Biochemist: A phenylalanine at the very end of the target chain sits in this site, along with a helix studded with arginines. The target is a CGA synthase-related protein from Streptomyces, and the binder is an 80-residue minibinder.

Target sequence: MAVLSRCTEDPGAPARGHVLLVDEPRLLDASTARRRIAGHLTELDVSYPTAPSTPDVALVCDAPEAAARLSGQGVPVVYLHCRHRATELPAVPAVTRLVQRPDWLSERPTSSQQPLNAVQLLAPRRLTRNRSRSGCLVLVSAYEADDAERADFTDTFLRPAAAEAVHRTGHCDVVCDTGFTAVRKALGPVAGVRVHRAADVDFDALHAAAETFLASPTLTAVSLAWARNAPLTLLPPLGPDQRDLADRLRRLVPIEVAEDARRPAVWTPHPGPWGPLEPDDDDRREAQRIARRVRQLALVPTAF

Starting binder: MEELLRMERQYEKRIKQLKAIIFALKAQYDEAEKMKDKDEKSETLDDIAADIKFFFLQLQEAERDLAAVRKAIEEERAKQ

Computed backbone of the complex, before any changes:
């Protein structure tokens, strides 16, 4: 009976593909992209870089050193350039390279560079906002800034803006990707302000509940407002990539950069700035599409 | 030379995997054509077709890269 003891490998058996998810946790756009895609990776074993593992595929969001390490180990890498960059994208070792860049924000290639696999903005899972909204969400990305730039922004703009937000809307939630401890300390004296790490809070839910939204010029901020057809006011840019994105947005849609939080226009933004750029149902499915494709790579066996 | 041979094997594995994925997706497309709900069927077929196109473009790129690696191997061998 030993000849009958060999288990039959059923191609349809639950071969639970193993996906390793890697991001740059201090970078808002990377952690957001990872989280939004992870929400669609059903019926798979999902791991994070906390322990050694041998995944079938790794999804790497704006973490080029991790991509290089995993590729060198023979792990197939799907690499996603999650954030907006003003300059040419760096080469990253990966079997698939994707760029979060909506068509309406893209510029035409002028060289014979390797083709980019552009993908749409990664929409939040919930596409609607609450009917009853209160308070202000301030979403800050300071990843590109050094300590001095962050401190200056915090003292000269963010603290006055948070105080104004409380005055106008009742309360303010400040979400930051980098420099959380310093921001919390600096804003501690301002009553009605709560400070969160972006990694520790569901800011998609905070946005749904908020009356007013101010955000660093990031693809995360654009994706929230755009996918929900909601207003967006930009914080002063922190770094050249944020400046480039803000400049592009201002040429395309009626969205302003808040230079002074006391200006009434900061608190009365254009209610539906997206107009002809408003997303359709297909536009809102990019995270799901990426997850489907990652699943295919995880479930189809690779040779040695 | 060792690095080039490693790259060649990696692209060969990649191409084999991509062909298997595309084959499986084509079978899924044929199965989805049997669906009864017309709206669900149309959405499913569109999704599968988009995924086939995505992986086919990846396959074309991998084939070009493999050809480039093989040319580099030939050139390296011709040096000695």
């Amino acid at each position: 009976m030993a000849v009958l003891s060999r288990c039959t490998e059923d191609p349809g058996a639950p071969a639970r593909g193993h996906v390793l998810l890697v991001d740059e946790p201090r970078l808002l756009d990377a952690s957001t992209a990872r989280r939004r895609i992870a929400g669609h990776l059903t019926e798979l074993d999902v791991s994070y870089p906390t322990a050694p593992s041998t995944p079938d595929v790794a999804l790497v969001c704006d973490a080029p050193e991790a991509a290089a390490r995993l590729s060198g180990q023979g792990v197939p890498v799907v690499y996603l350039h999650c954030r907006h960059r003003a300059t040419e994208l760096p080469a990253v070792p990966a079997v698939t390279r994707l760029v979060q860049r909506p068509d309406w924000l893209s510029e035409r290639p002028t060289s014979s560079q390797q083709p980019l696999n552009a993908v749409q903005l990664l929409a939040p899972r919930r596409l609607t906002r609450n009917r009853s909204r209160s308070g202000c969400l301030v979403l800050v990305s300071a990843y590109e800034a050094d300590d001095a730039e962050r401190a200056d922004f915090t003292d000269t703009f963010l603290r006055p803006a948070a105080a104004e937000a409380v005055h106008r809307t009742g309360h303010c939630d400040v979400v930051c990707d980098t420099g959380f401890t310093a921001v919390r300390k600096a804003l501690g004296p301002v009553a009605g302000v709560r400070v969160h790490r972006a990694a520790d809070v569901d800011f998609d839910a905070l946005h749904a509940a908020a009356e007013t939204f101010l955000a660093s010029p990031t693809l995360t901020a654009v994706s929230l407002a755009w996918a929900r057809n909601a207003p967006l006011t930009l914080l002063p840019p922190l770094g050249p990539d944020q400046r480039d994105l803000a400049d592009r947005l201002r040429r395309l849609v009626p969205i302003e950069v808040a230079e002074d939080a006391r200006r009434p226009a900061v608190w009365t933004p254009h209610p539906g700035p997206w107009g002809p750029l408003e997303p359709d149902d297909d536009d809102r499915r990019e995270a799901q599409r990426i997850a489907r494709r990652v699943r295919q790579l995880a479930l189809v066996p690779t040779a040695f | 030379m060792e690095e080039l041979l490693r790259m060649e094997r990696q692209y060969e594995k990649r191409i084999k995997q991509l062909k298997a994925i595309i084959f499986a997706l084509k079978a899924q497309y044929d199965e989805a054509e049997k669906m009864k709900d017309k709206d669900e069927k149309s959405e499913t077929l569109d999704d599968i077709a988009a995924d086939i196109k995505f992986f086919f473009l990846q396959l074309q790129e991998a084939e070009r890269d493999l050809a480039a690696v093989r040319k580099a191997i030939e050139e390296e061998r011709a040096k000695q």

How do they meet?

Structural biologist: Every structure and outcome here is a prediction, not a measurement. On binder helix 1, K13, R14, Q17, I21 and L25 meet the target's tail and nearby surface. On helix 2, E43, D47 and D51 pair with target arginines, followed by contacts from F54, F55 and Q58. Swaps are always in the binder, and each variant is compared with the parent, the best design so far.

Biochemist: Is I21Y with F54D and E61H favourable for binding?

Structural biologist: No, it is predicted to be strongly unfavourable. In the parent, I21 rests against target Q296, L297 and V300, F54 lies on target L98 and R293, and E61 has no steady partner. The variant cannot be placed reliably. Tyrosine may crowd its neighbours, and aspartate cannot replace a ring's broad surface, but neither swap is isolated.

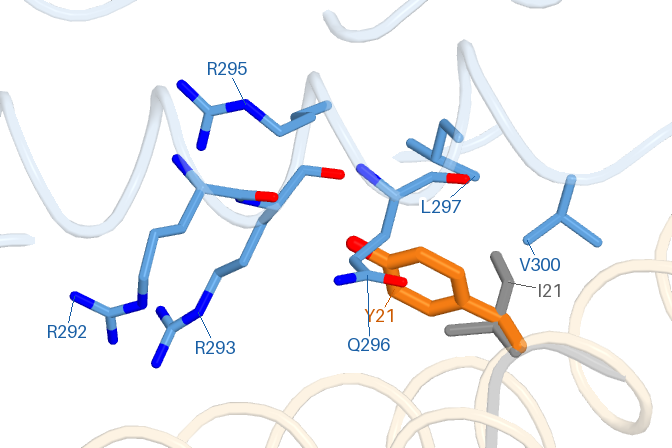
I21Y near target Q296, L297 and V300, with the old side chain gray, the new one orange and target residues blue. Each close-up shows one of several predicted models, with close polar atoms joined by dashes; the text counts only contacts that most of the models share.

Biochemist: Does binding rise after I21V, L57G and E61K?

Structural biologist: No, predicted binding stays about flat, so the parent stands. Valine, also branched and nonpolar, keeps isoleucine's partners, while binder positions 57 and 61 make no lasting contact either way. Binder R14 loses hydrogen bonds to target V95 and T96, and binder Q28 gains one to target Q296.

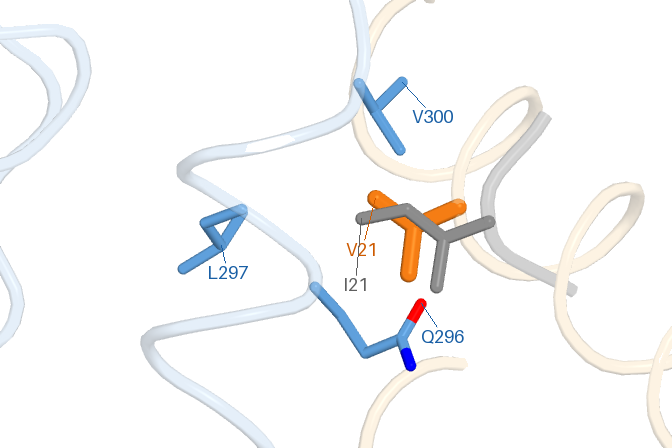
I21V beside target Q296, L297 and V300.

Biochemist: If Q17A, A24F and D47A were the only differences, would binding remain the same?

Structural biologist: No, it is expected to decrease sharply. Alanine cannot make binder Q17's hydrogen bonds to the target backbone at L297 and V300, or binder D47's salt bridges to target R285 and R292. The binder shifts, and although its new F24 leans on target V300, that seems poor compensation.

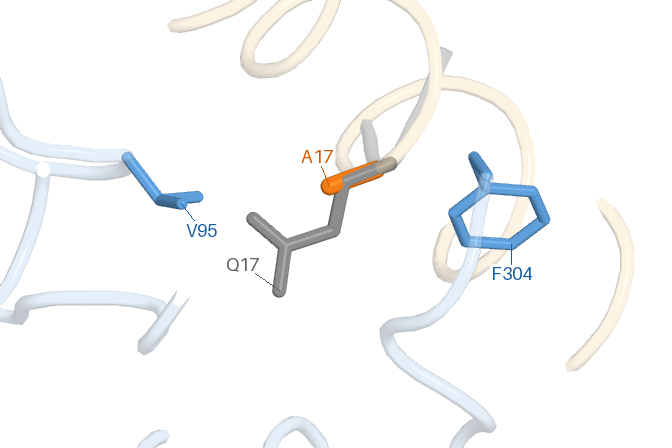
Q17A with target V95 and F304.

Biochemist: Would you call K13N with I21V favourable?

Structural biologist: Neutral in the prediction, and neither swap is kept. Binder position 13 lets go of target A303 and F304, while V21 again preserves the packing. The pose shifts, and binder R14 trades its hydrogen bonds to target V95 and T96 for one to A94. The lysine looks dispensable.

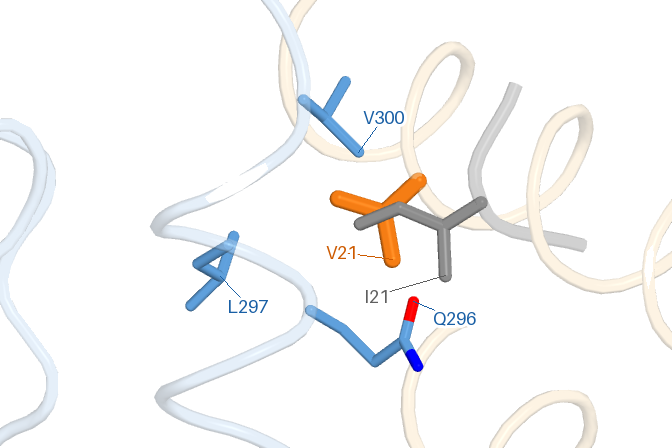
I21V among target Q296, L297 and V300.

Biochemist: Does binding rise with D47N and D51V?

Structural biologist: No, modelled binding falls steeply. Binder D47 bridges to target R285 and R292, and binder D51 to target R292 and R293. Both swaps remove a negative charge facing this positive patch, which plausibly explains why no dependable pose emerges.

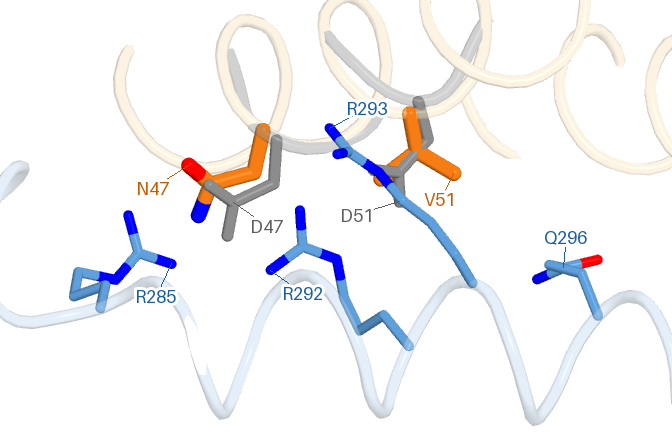
D47N and D51V with target R285, R292 and R293.

Biochemist: With only D47Y and F54L, would binding stay the same?

Structural biologist: No, a large decrease is predicted, and the binder's placement becomes uncertain. Tyrosine lacks the charge that pairs with target R285 and R292, and leucine offers less surface to target L98 and R293. Either loss could be responsible.

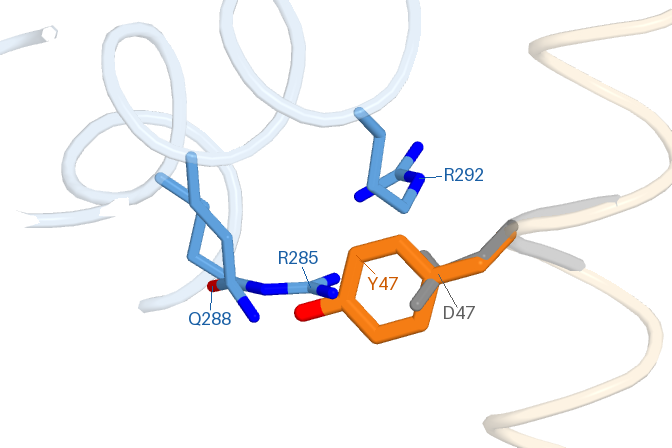
D47Y near target R285, Q288 and R292.

Biochemist: Are K13A, A24N and Q28N a favourable set?

Structural biologist: Yes, they are predicted to be favourable, and all three enter the new parent. Binder A13 only grazes target T302 and A303, where lysine lay against A303 and F304. Binder N24 now brushes target V300, position 28 gives up a faint contact with target Q296, and binder F54 picks up target N117. These small changes do not clearly explain the gain.

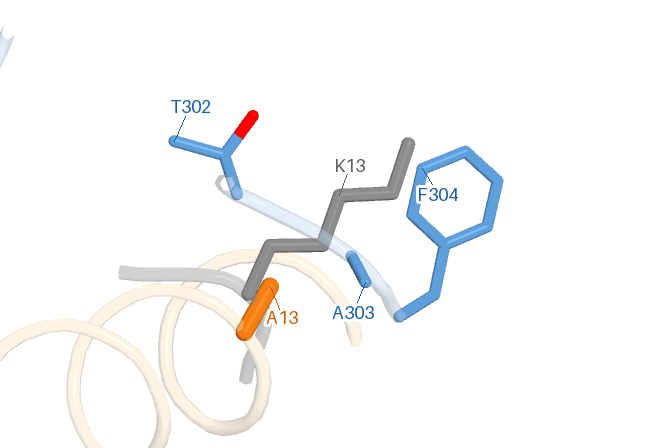
K13A beside target T302, A303 and F304.

Biochemist: Does binding go up after R14Q, D47E and F55L?

Structural biologist: No, computed binding drops a long way, leaving no trustworthy pose. The parent's R14 hydrogen-bonds to the backbone of target V95, its D47 pairs with arginines, and its F55 nestles against target R293, Q296 and L297. Glutamate keeps the charge, so the trouble may be its extra length, the missing ring or the lost arginine.

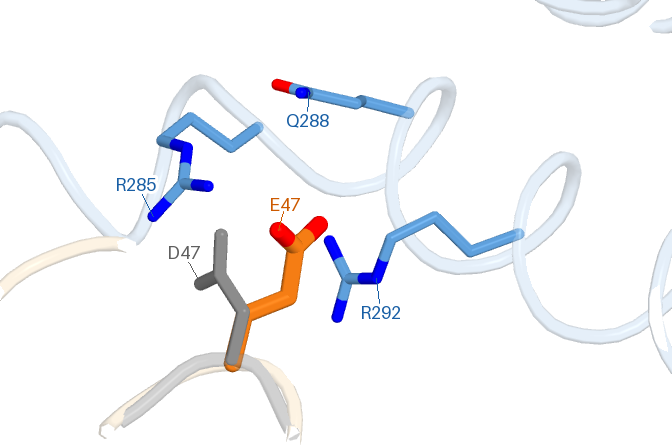
D47E with target R285, Q288 and R292.

Biochemist: Would binding be unchanged by F55H and E61I?

Structural biologist: No, it is expected to be much weaker. This parent's E61 touches target P115, and histidine puts a smaller, more polar ring where binder F55 meets target L297. Both contacts could suffer, though the variant has no reliable placement to show it.

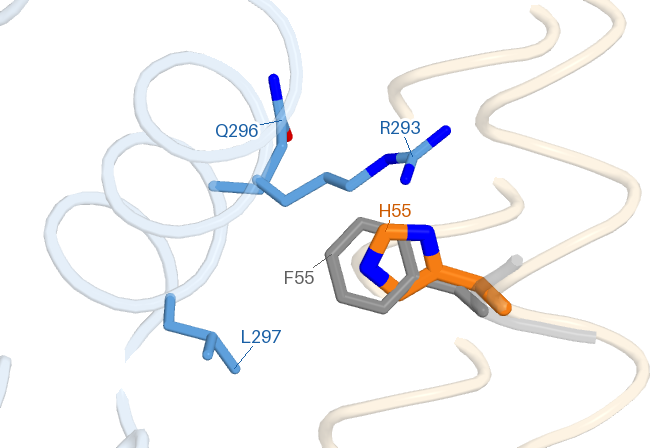
F55H near target R293, Q296 and L297.

Biochemist: Is the combination of K16R, A50R and F54L favourable?

Structural biologist: No, the prediction is very unfavourable, despite new contacts. Binder R16 reaches the backbone of target A303. Binder R50 forms a salt bridge with target D282, but also approaches the like charge of target R289. Binder L54 keeps target R293 while exchanging L98 and N117 for T96. Repulsion and the lost ring may outweigh the additions.

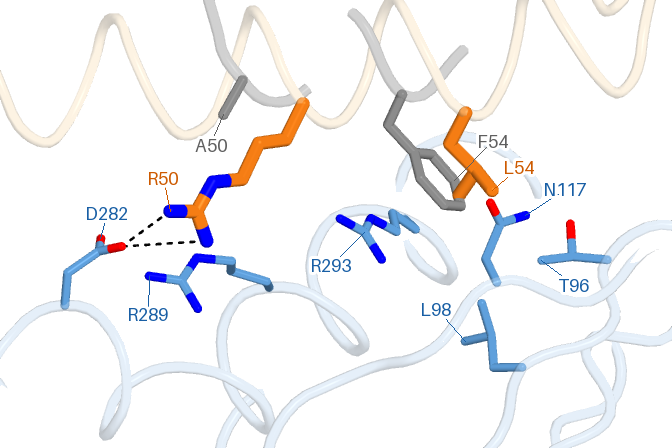
F54L and A50R with target T96, L98, N117, D282, R289 and R293.

Biochemist: Does binding rise after Q10L and A50D?

Structural biologist: Yes, predicted binding rises, and this becomes the parent. Binder Q10 had no steady partner, whereas leucine settles against target P93, A94 and F304, a nonpolar surface that suits it. Binder R6, R9 and Y11 gain contacts with target G72, F304 and P93 respectively, though binder R14 leaves target V95. Binder D50 only skims target R293, as alanine did, but its charge may suit the arginines. Either swap could contribute.

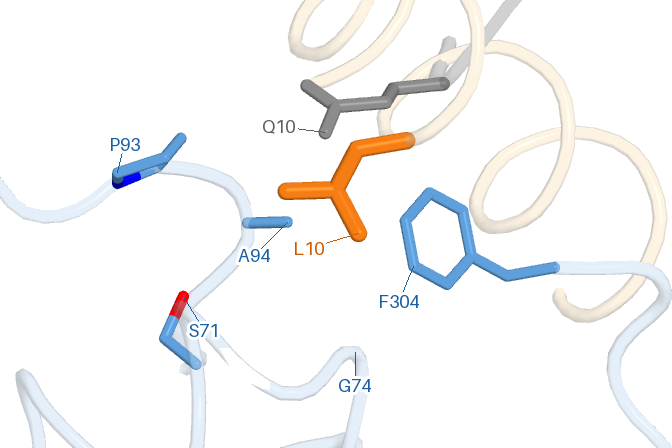
Q10L with target P93, A94 and F304.

Biochemist: If only Y11L, F54A and F55L differed, would binding hold steady?

Structural biologist: No, it is modelled to decrease greatly, with no credible pose. The parent's Y11 lies on target P93 and A94 and hydrogen-bonds to the latter's backbone. Its two phenylalanines cover target T96, L98, R293, Q296 and L297. Replacing all three rings with smaller groups probably strips away too much packing.

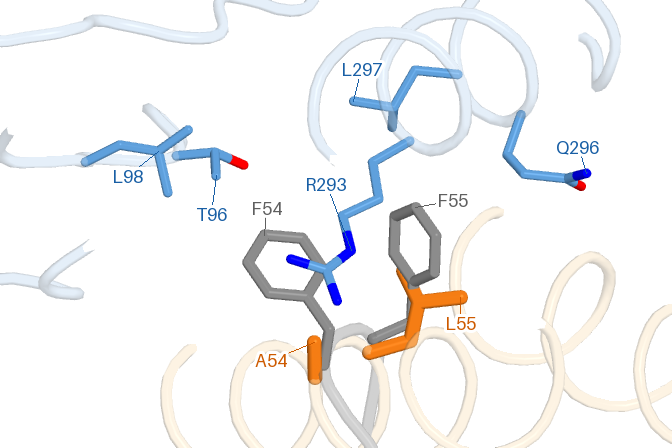
F55L and F54A with target T96, L98, R293, Q296 and L297.

Biochemist: Do D51I, F55Y and Q58L favour binding?

Structural biologist: No, they are computed to be highly unfavourable, and the pose is unresolved. Isoleucine cannot reproduce binder D51's salt bridges, nor leucine binder Q58's hydrogen bond to target T96. Tyrosine keeps the ring but adds a hydroxyl, whose own effect cannot be separated here.

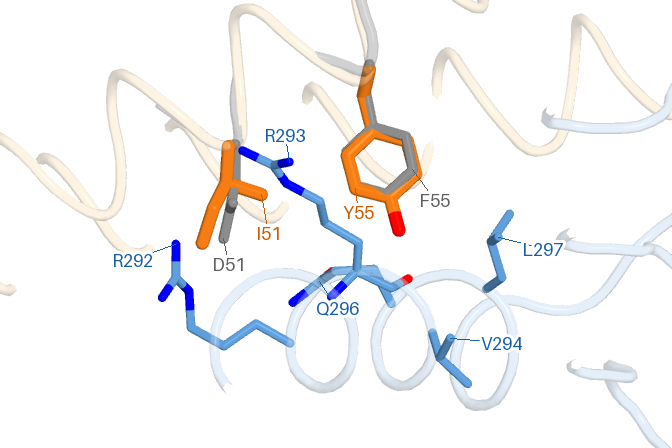
F55Y and D51I near target R292, R293, Q296 and L297.

Biochemist: Does binding increase with R14M, Q17K and I21V?

Structural biologist: No, it is predicted to stay about level, so the parent is retained. Binder M14 gives up a hydrogen bond to target T96 but lies along P93, A94 and V95. Binder K17 still donates hydrogen bonds to the target backbone at L297 and V300, and binder V21 keeps isoleucine's contacts. Each replacement seems to preserve or make up for the old role.

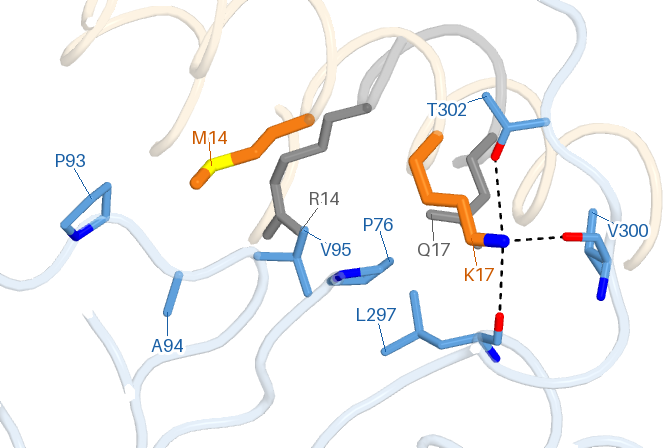
Q17K and R14M with target P93, A94, V95, L297 and V300.

Biochemist: Would binding remain the same with just D47Y and F54S?

Structural biologist: No, it is expected to decrease. Binder Y47 still rests on target R292 but forms no salt bridges, and binder S54 retains target R293 while losing T96 and L98. The drop is milder than with D47Y and F54L, perhaps because helix 1 now has more support, but both the parent and one swap differ.

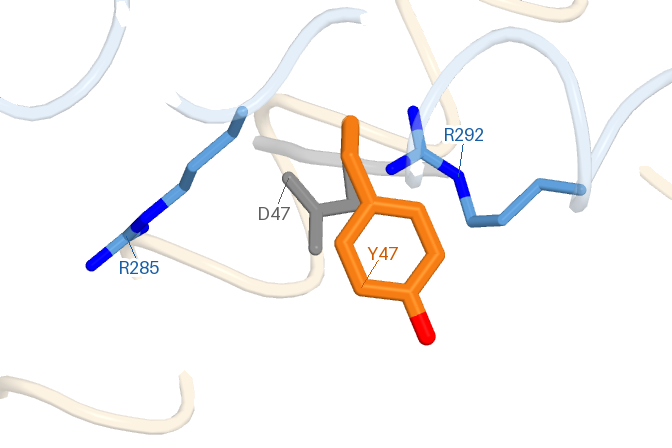
D47Y beside target R285 and R292.

Biochemist: Which design comes out best?

Structural biologist: The one carrying Q10L, K13A, A24N, Q28N and A50D. It is predicted to be far better than the start, with a confidently modelled interface.

Its sequence: MEELLRMERLYEARIKQLKAIIFNLKANYDEAEKMKDKDEKSETLDDIADDIKFFFLQLQEAERDLAAVRKAIEEERAKQ

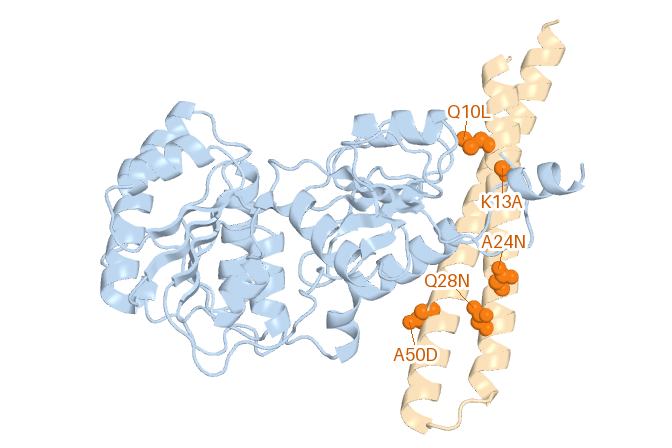
The final complex, with the target pale blue, the binder pale orange and side chains that differ from the start as orange spheres.

Biochemist: So what does this target want from a binder?

Structural biologist: On binder helix 2, the predictions favour aspartates at 47 and 51 facing target R285, R292 and R293, and phenylalanines at 54 and 55 over the surface around target L98 and L297. Binder E43 and Q58 add polar contacts.

On helix 1, they favour leucine at 10 against target P93, A94 and F304, a long hydrogen-bond donor such as glutamine or lysine at 17, and isoleucine or valine at 21. Position 13 can be small, and 14 accepts arginine or methionine.

They argue against removing those acids, shrinking the rings or making them polar, and placing positive charge at binder position 50. Since every variant combines swaps, each of these preferences remains an inference.